Interviewer: The target is S-adenosylmethionine decarboxylase from Actinomycetota, with this sequence: MRDLAPEIHRQRLVIEGVPEAPITDTQIRDYLAKLSEVLDMTALVDPVTNLSSRFGWAGWIHWETSGAHFYAWERPRLFFSVDIYTCKPFSAADAVAFTREFFGADPVEYGEF

The starting minibinder is: GNGGAGDPFSPGAMAWMLSILKEHYEEFRDMALDALQNDPDLTDAEKAHNREQLQIMEDVYLQEVEKFRAQQ

Predicted complex (target, then binder):
Amino acid sequence: MRDLAPEIHRQRLVIEGVPEAPITDTQIRDYLAKLSEVLDMTALVDPVTNLSSRFGWAGWIHWETSGAHFYAWERPRLFFSVDIYTCKPFSAADAVAFTREFFGADPVEYGEF
Amino acid sequence: GNGGAGDPFSPGAMAWMLSILKEHYEEFRDMALDALQNDPDLTDAEKAHNREQLQIMEDVYLQEVEKFRAQQ
Repeated sequence: MRDLAPEIHRQRLVIEGVPEAPITDTQIRDYLAKLSEVLDMTALVDPVTNLSSRFGWAGWIHWETSGAHFYAWERPRLFFSVDIYTCKPFSAADAVAFTREFFGADPVEYGEF
Repeated sequence: GNGGAGDPFSPGAMAWMLSILKEHYEEFRDMALDALQNDPDLTDAEKAHNREQLQIMEDVYLQEVEKFRAQQ
């Protein structure tokens, strides 16, 4: 895809994986707070979570002109994804490594957009 | 000089971030409302939690929309 505005930093990373156990709202809140520190992002709100028994927990944190949305599935299978979208550069490798370690996830896949 | 990174507060950066936030806000809202209407296993406390959290996200989203409109 051609970058129509290279002077505007836009970085988006999706990480997906299979956690070692079902993910709770407490874990999502802790994860998003620590992710902020790992990526050197300033949180503007405390992490937000939402429960659906159809899927599991969802979570969100808002950073200055950035954010991360987290989705945990228990059905149809254990699975998570996090969509990190920023206008401030961050280390994708650091985000992936932290996410893998935090959830004890295997396998983990990621893609930048 | 600058390290080549764009201004994270520019109108273009805000518009891009808002498009992603809007998409996720709508998904989050739809999950929360579906759970409130259709999930017999949610407790009253869990429903109250979902309502409160959705309001926080909605307030943030509307604030970001207003910031963007103020730059027009």

Designer: All structures and binding outcomes here are computed predictions, not measurements.

Interviewer: Tell me plainly whether G6A+W16F helps or harms binding.

Designer: Neither, really, in the prediction, so the baseline stays. The binder's Trp16, in the first helix, rests against target Arg10, Gln11, Arg12, Tyr85, Thr86 and Cys87. The smaller phenylalanine keeps only Arg10 and Cys87, at no evident overall cost. Loop position 6 grazes target Glu7 either way.

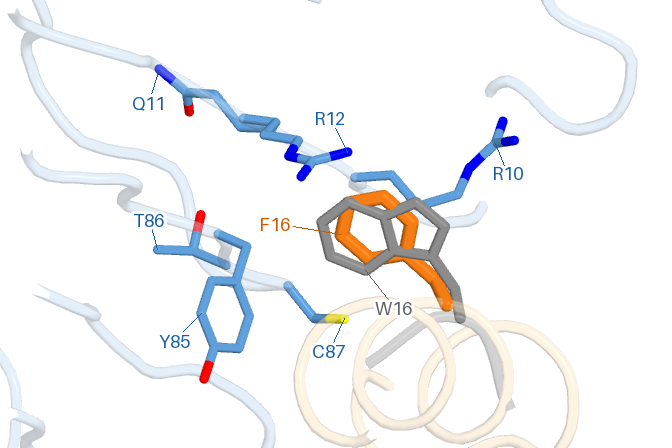
W16F is shown with the old side chain gray, the new one orange, and target Arg10, Gln11, Arg12, Tyr85, Thr86 and Cys87 blue. Throughout, dashed lines are the polar contacts of just the one model drawn; the text goes by what most predictions agree on, which may be fewer bonds.

Interviewer: Does I20V+H49E reduce affinity for the target?

Designer: Yes, predicted affinity falls sharply. In the baseline, Ile20 touches target Arg12 and Tyr85, while His49, in the second helix, hydrogen-bonds to target Thr49 and leans on Trp57. The candidate cannot be placed reliably, so its contacts are unknown.

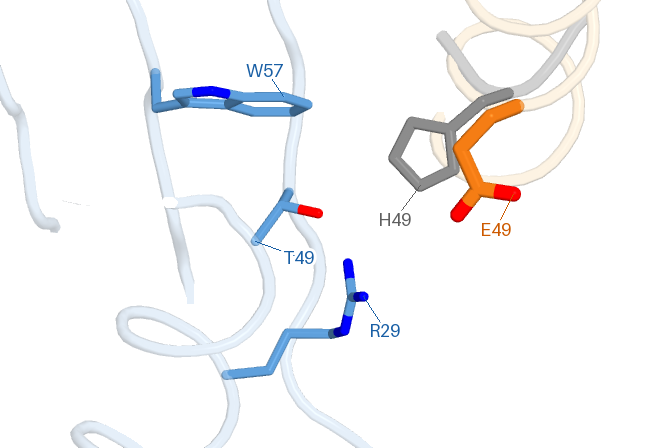
H49E is shown with target Arg29, Thr49 and Trp57.

Interviewer: How would Y25D+A32Q change engagement with the target?

Designer: It weakens modelled engagement. The binder's Tyr25 only brushes target His69, and aspartate makes no lasting contact. Position 32 stays at the fringe of target Asn50. Elsewhere, binder Ala13 and Trp16 lose contacts. Aspartate may unsettle the first helix, but the substitutions aren't separated.

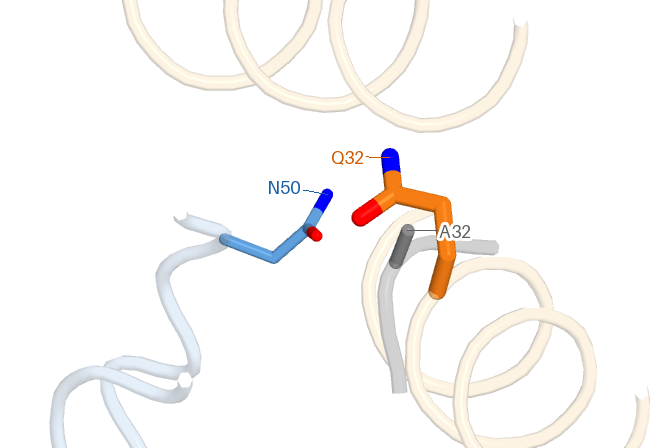
A32Q is shown with target Asn50.

Interviewer: Does W16Y+E27M help or harm?

Designer: Neither, by the prediction, and it isn't kept. Like phenylalanine, the binder's Tyr16 retains only target Arg10 and Cys87. Further along that helix, Met27 replaces glutamate's hydrogen bond to target Tyr71 with nonpolar contact.

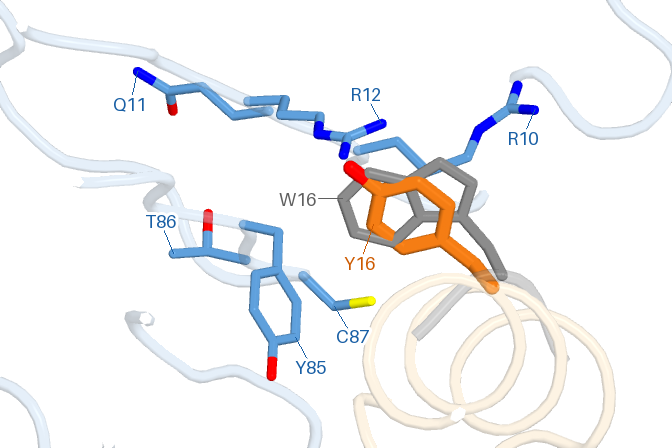
W16Y is shown with target Arg10, Gln11, Arg12, Tyr85, Thr86 and Cys87.

Interviewer: Does I20V alone reduce affinity?

Designer: No, computed affinity is about the same, and the baseline stands. The shorter valine keeps target Tyr85 but no longer reaches Arg12. That tolerance suggests the earlier drop with I20V+H49E comes from H49E, or from the combination.

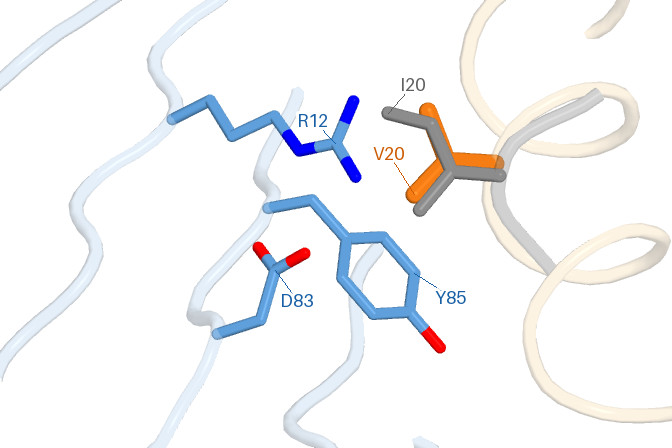
I20V is shown with target Arg12, Asp83 and Tyr85.

Interviewer: How would E46R change engagement?

Designer: Predicted engagement is essentially unchanged, so Glu46 stays in the binder's second helix. Arginine keeps the contact with target Leu51 and adds a salt bridge to Asp25. Losses elsewhere may offset that: binder Glu27 gives up its bond to target Tyr71, and binder His49 leaves target Trp57.

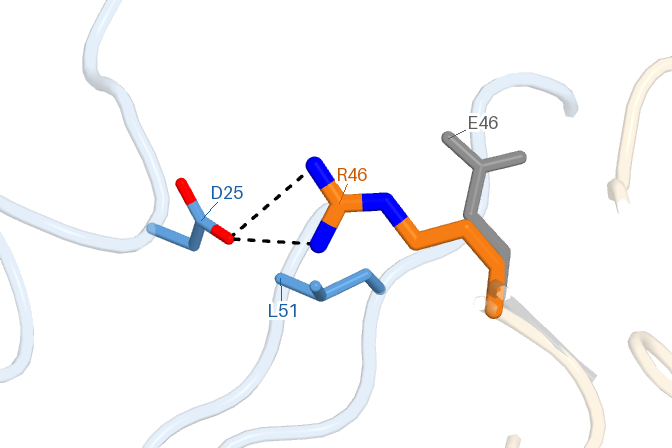
E46R is shown with target Asp25 and Leu51.

Interviewer: Tell me whether F28G+V60Y helps or harms.

Designer: It harms predicted binding badly, leaving no trustworthy arrangement of the complex. The binder's Phe28 lies against target Val48, Thr49 and Asn50, and its Val60 against target Trp60 and His62. Glycine could loosen the first helix and tyrosine could crowd the second, but neither explanation is established.

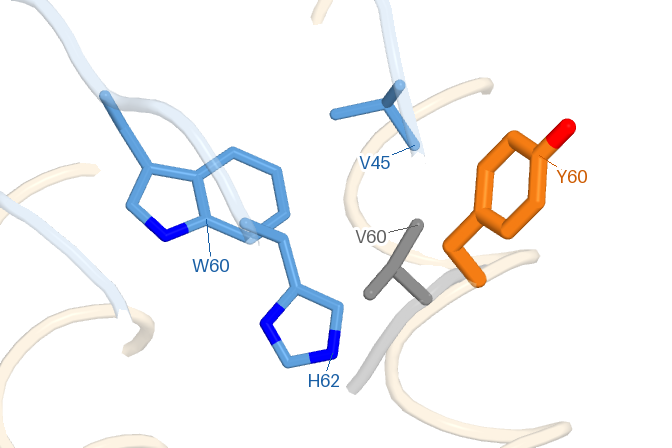
V60Y is laid onto the baseline's pose, with target Val45, Trp60 and His62.

Interviewer: Does A32Q+N50V reduce affinity?

Designer: Yes, a large loss is predicted, with no dependable placement. The binder's Asn50, in the second helix, hydrogen-bonds to the target's own Asn50 and Leu51 backbone, and valine's side chain cannot form such bonds. Binder position 32 also borders target Asn50, so the larger glutamine may contribute.

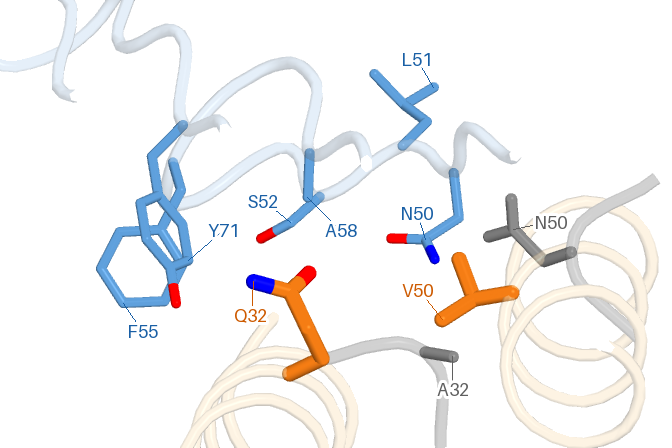
A32Q+N50V is shown with target Asn50, Leu51, Ser52, Phe55, Ala58 and Tyr71.

Interviewer: What would H24T+E27Y do to engagement?

Designer: It weakens it in the model. The binder's His24 sits against target His69 and hydrogen-bonds to Tyr71 and Asp83. Threonine keeps only His69, probably because it is too short to bridge the others. Binder Tyr27 merely skims target Tyr71, where glutamate makes a hydrogen bond, so both substitutions remove polar contacts.

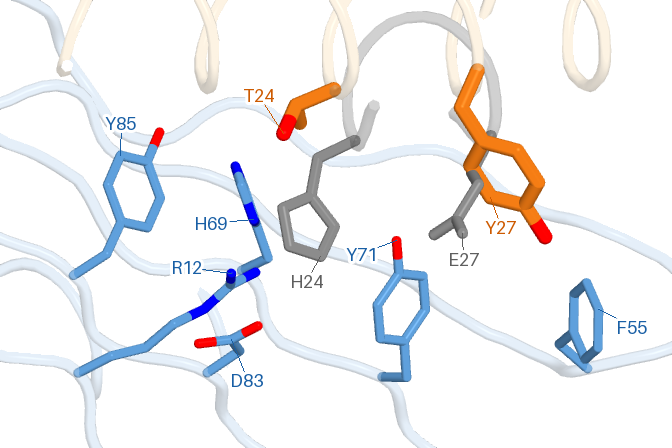
H24T+E27Y is shown with target residues including His69, Tyr71 and Asp83.

Interviewer: Is M17Y+K67R a help or a harm?

Designer: A help to predicted binding, and this candidate becomes the baseline. In the first helix, Met17 touches target His62, Thr65 and Tyr85. Tyrosine trades His62 for Ser66, and its hydroxyl-bearing ring may suit that partly polar patch. Binder Arg67 just reaches target Thr65, where lysine has no stable contact. Neither substitution can take the credit alone.

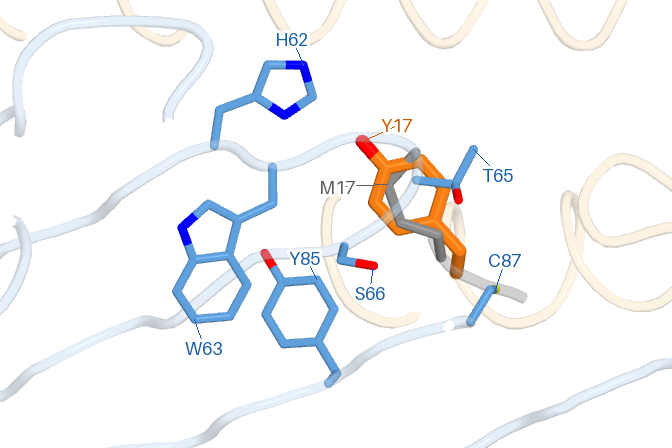
M17Y is shown with target residues including His62, Thr65, Ser66 and Tyr85.

Interviewer: Does F28T+A32S reduce affinity?

Designer: No, it raises predicted affinity, and both substitutions are carried forward. The binder's Phe28 spans target Val48, Thr49, Asn50 and Ala58, whereas threonine meets only Asn50. Ser32 turns alanine's glancing contact into a hydrogen bond with that same target asparagine, although binder Asn50 loses one to it. Small polar side chains may together fit this spot better.

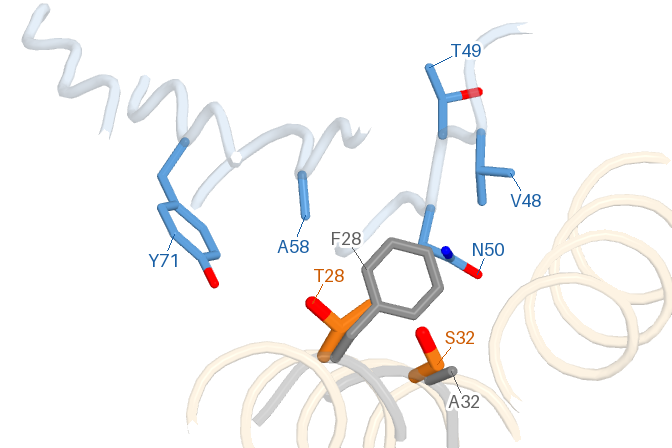
F28T+A32S is shown with target Val48, Thr49, Asn50, Ala58 and Tyr71.

Interviewer: How would D7S change engagement?

Designer: It leaves computed engagement about level and isn't adopted. Asp7, in the binder's opening loop, hardly reaches target Ile8, and serine finds no steady partner. Nearby, binder Phe9 and Ser10 pick up target Cys87 and Ile8 respectively, with no clear benefit.

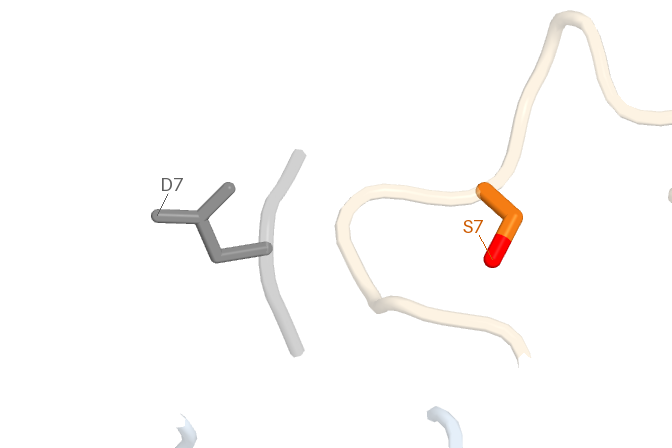
D7S is shown with the old binder laid onto the new pose and no target residue close enough to draw.

Interviewer: Tell me plainly whether N50T+V60F helps or harms.

Designer: It greatly harms modelled binding. Threonine loses binder Asn50's hydrogen bond to the target's Leu51 backbone and makes only faint contact there. Binder Phe60 keeps target Trp60 and His62 and adds Leu44 and Val45. The lost bond may outweigh that extra contact, or the bulky ring may itself be costly.

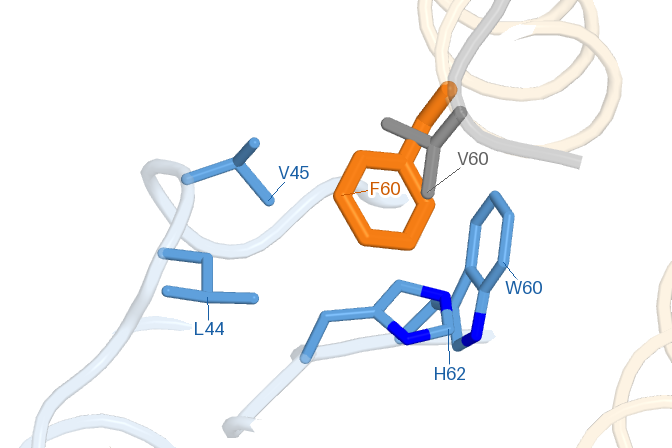
V60F is shown with target Leu44, Val45, Trp60 and His62.

Interviewer: Does L21Y reduce affinity?

Designer: Yes, expected affinity drops. Leu21, in the binder's first helix, rests on target Trp60. Tyrosine keeps that and adds His69, so the contacts don't explain the decline. A larger, more polar side chain may simply fit less comfortably.

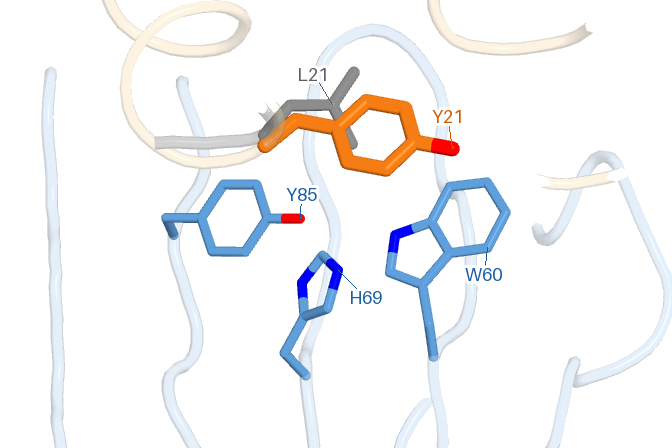
L21Y is shown with target Trp60, His69 and Tyr85.

Interviewer: How would W16F alone change engagement on this baseline?

Designer: It weakens predicted engagement severely. Phenylalanine holds target Arg10, Tyr85 and Cys87 but loses tryptophan's contacts with Gln11 and Thr86. The same substitution, paired with G6A, is neutral on the starting design despite also shedding contacts. Ring size alone therefore can't explain it, and the effect seems to depend on the rest of the binder.

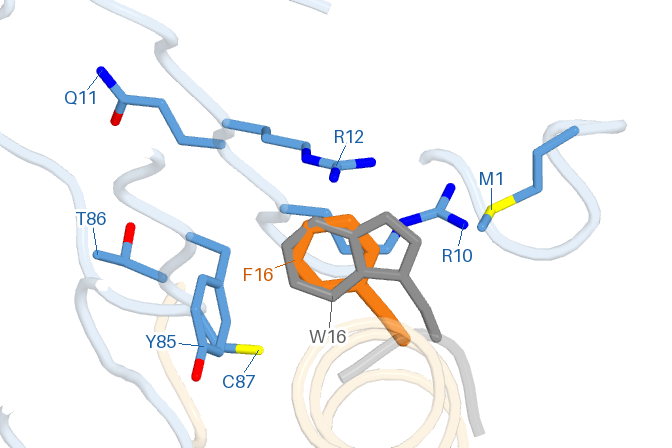
W16F is shown with target residues including Arg10, Gln11, Tyr85, Thr86 and Cys87.

Interviewer: Does D39P+Q53N help or harm?

Designer: It harms computed binding. Asp39, in the loop between the binder's helices, hydrogen-bonds to target Ser53, and proline loses that attachment. In the second helix, shortening Gln53 to asparagine preserves contact with target Val48 and the bond to the Thr49 backbone, but drops the bond to Arg29. Either loss could matter.

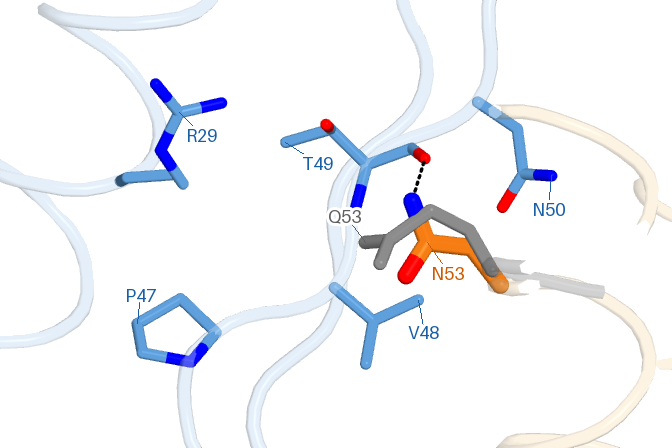
Q53N is shown with target Arg29, Pro47, Val48, Thr49 and Asn50.

Interviewer: Does D7N+N50I lower affinity?

Designer: Yes, steeply, in the prediction. Binder position 7 loses only a faint contact with target Ile8. Isoleucine at 50 forfeits the bond to the target's Leu51 backbone and scarcely meets Asn50 or Leu51. Valine, threonine and isoleucine all branch near the backbone and all accompany large drops, which suggests asparagine matters here, though it is never changed alone.

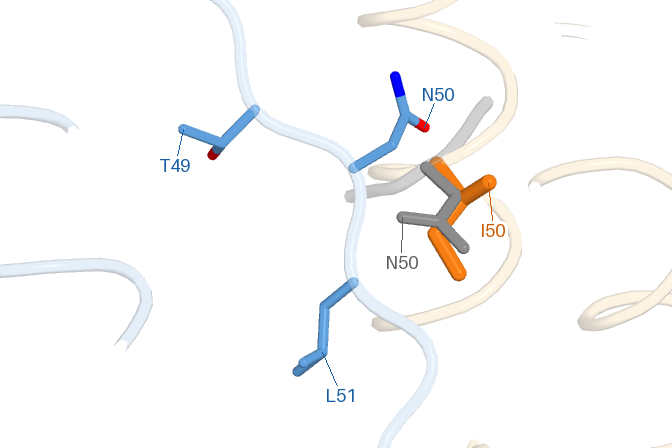
N50I is shown with target Thr49, Asn50 and Leu51.

Interviewer: How would M31F change engagement?

Designer: It strengthens predicted engagement and joins the baseline. Met31, in the binder's first helix, lies against target Asn50, Ser52, Phe55 and Ala58. Phenylalanine retains these and adds Leu51. Its broad, rigid ring probably fills the site more fully than flexible methionine.

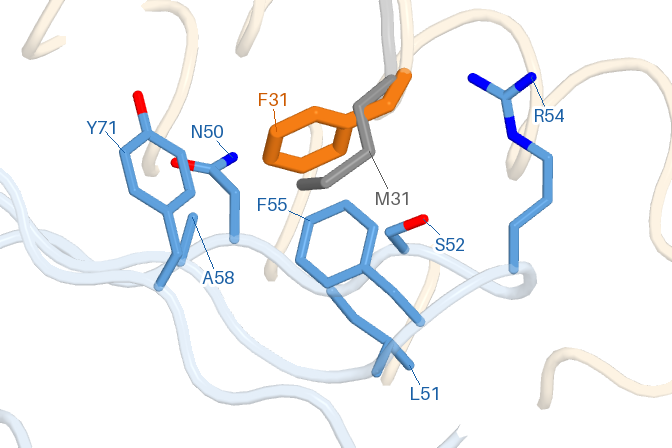
M31F is shown with target residues including Asn50, Leu51, Ser52, Phe55 and Ala58.

Interviewer: Tell me whether Q53K helps or harms.

Designer: It harms predicted binding heavily. Lysine still lies along target Val48 and Thr49 but lacks glutamine's hydrogen bond to the Thr49 backbone. Binder Phe31 and Ser32 also lose contacts with target Asn50. The missing bond, and perhaps a positive charge near target Arg29, could explain it. That fits the milder decline with D39P+Q53N, which keeps the bond.

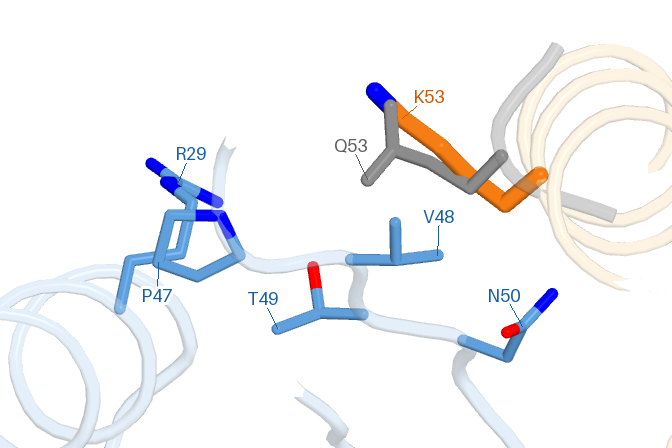
Q53K is shown with target Arg29, Pro47, Val48, Thr49 and Asn50.

Interviewer: Which design comes out best overall?

Designer: The one carrying M17Y+F28T+M31F+A32S+K67R. It is predicted to bind far better than the start, with a confidently modelled interface. Its sequence is: GNGGAGDPFSPGAMAWYLSILKEHYEETRDFSLDALQNDPDLTDAEKAHNREQLQIMEDVYLQEVERFRAQQ

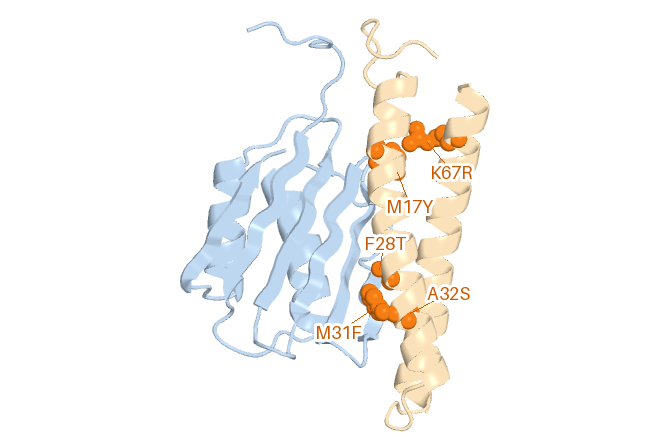
The whole final complex is shown with the target pale blue, the binder pale orange and side chains that differ from the start as orange spheres.

Interviewer: What does this target want from a binder?

Designer: On the first helix, the predictions favor Trp16 against target Arg10 and Tyr85 through Cys87, leucine at 21 against target Trp60, and Phe31 beside target Leu51 and Phe55. They also favor Tyr17 near target Thr65 and Ser66, judged only alongside Arg67, and the small polar pair Thr28 and Ser32 facing target Asn50.

Well-placed hydrogen bonds appear to carry much of the rest. Binder His24 reaches target Tyr71 and Asp83, and binder Asp39 reaches target Ser53. On the second helix, His49, Asn50 and Gln53 fasten onto the target strand from Thr49 to Leu51, though only Gln53 is tested alone.

The predictions argue against lysine at binder position 53, tyrosine at 21 and, in the improved design, phenylalanine at 16. Paired substitutions also cast doubt on valine, threonine or isoleucine at 50, glutamate at 49 and large rings at 60. Extra contact is not reliably a gain, so the predictions favor filling space while keeping the hydrogen bonds to the target's backbone intact.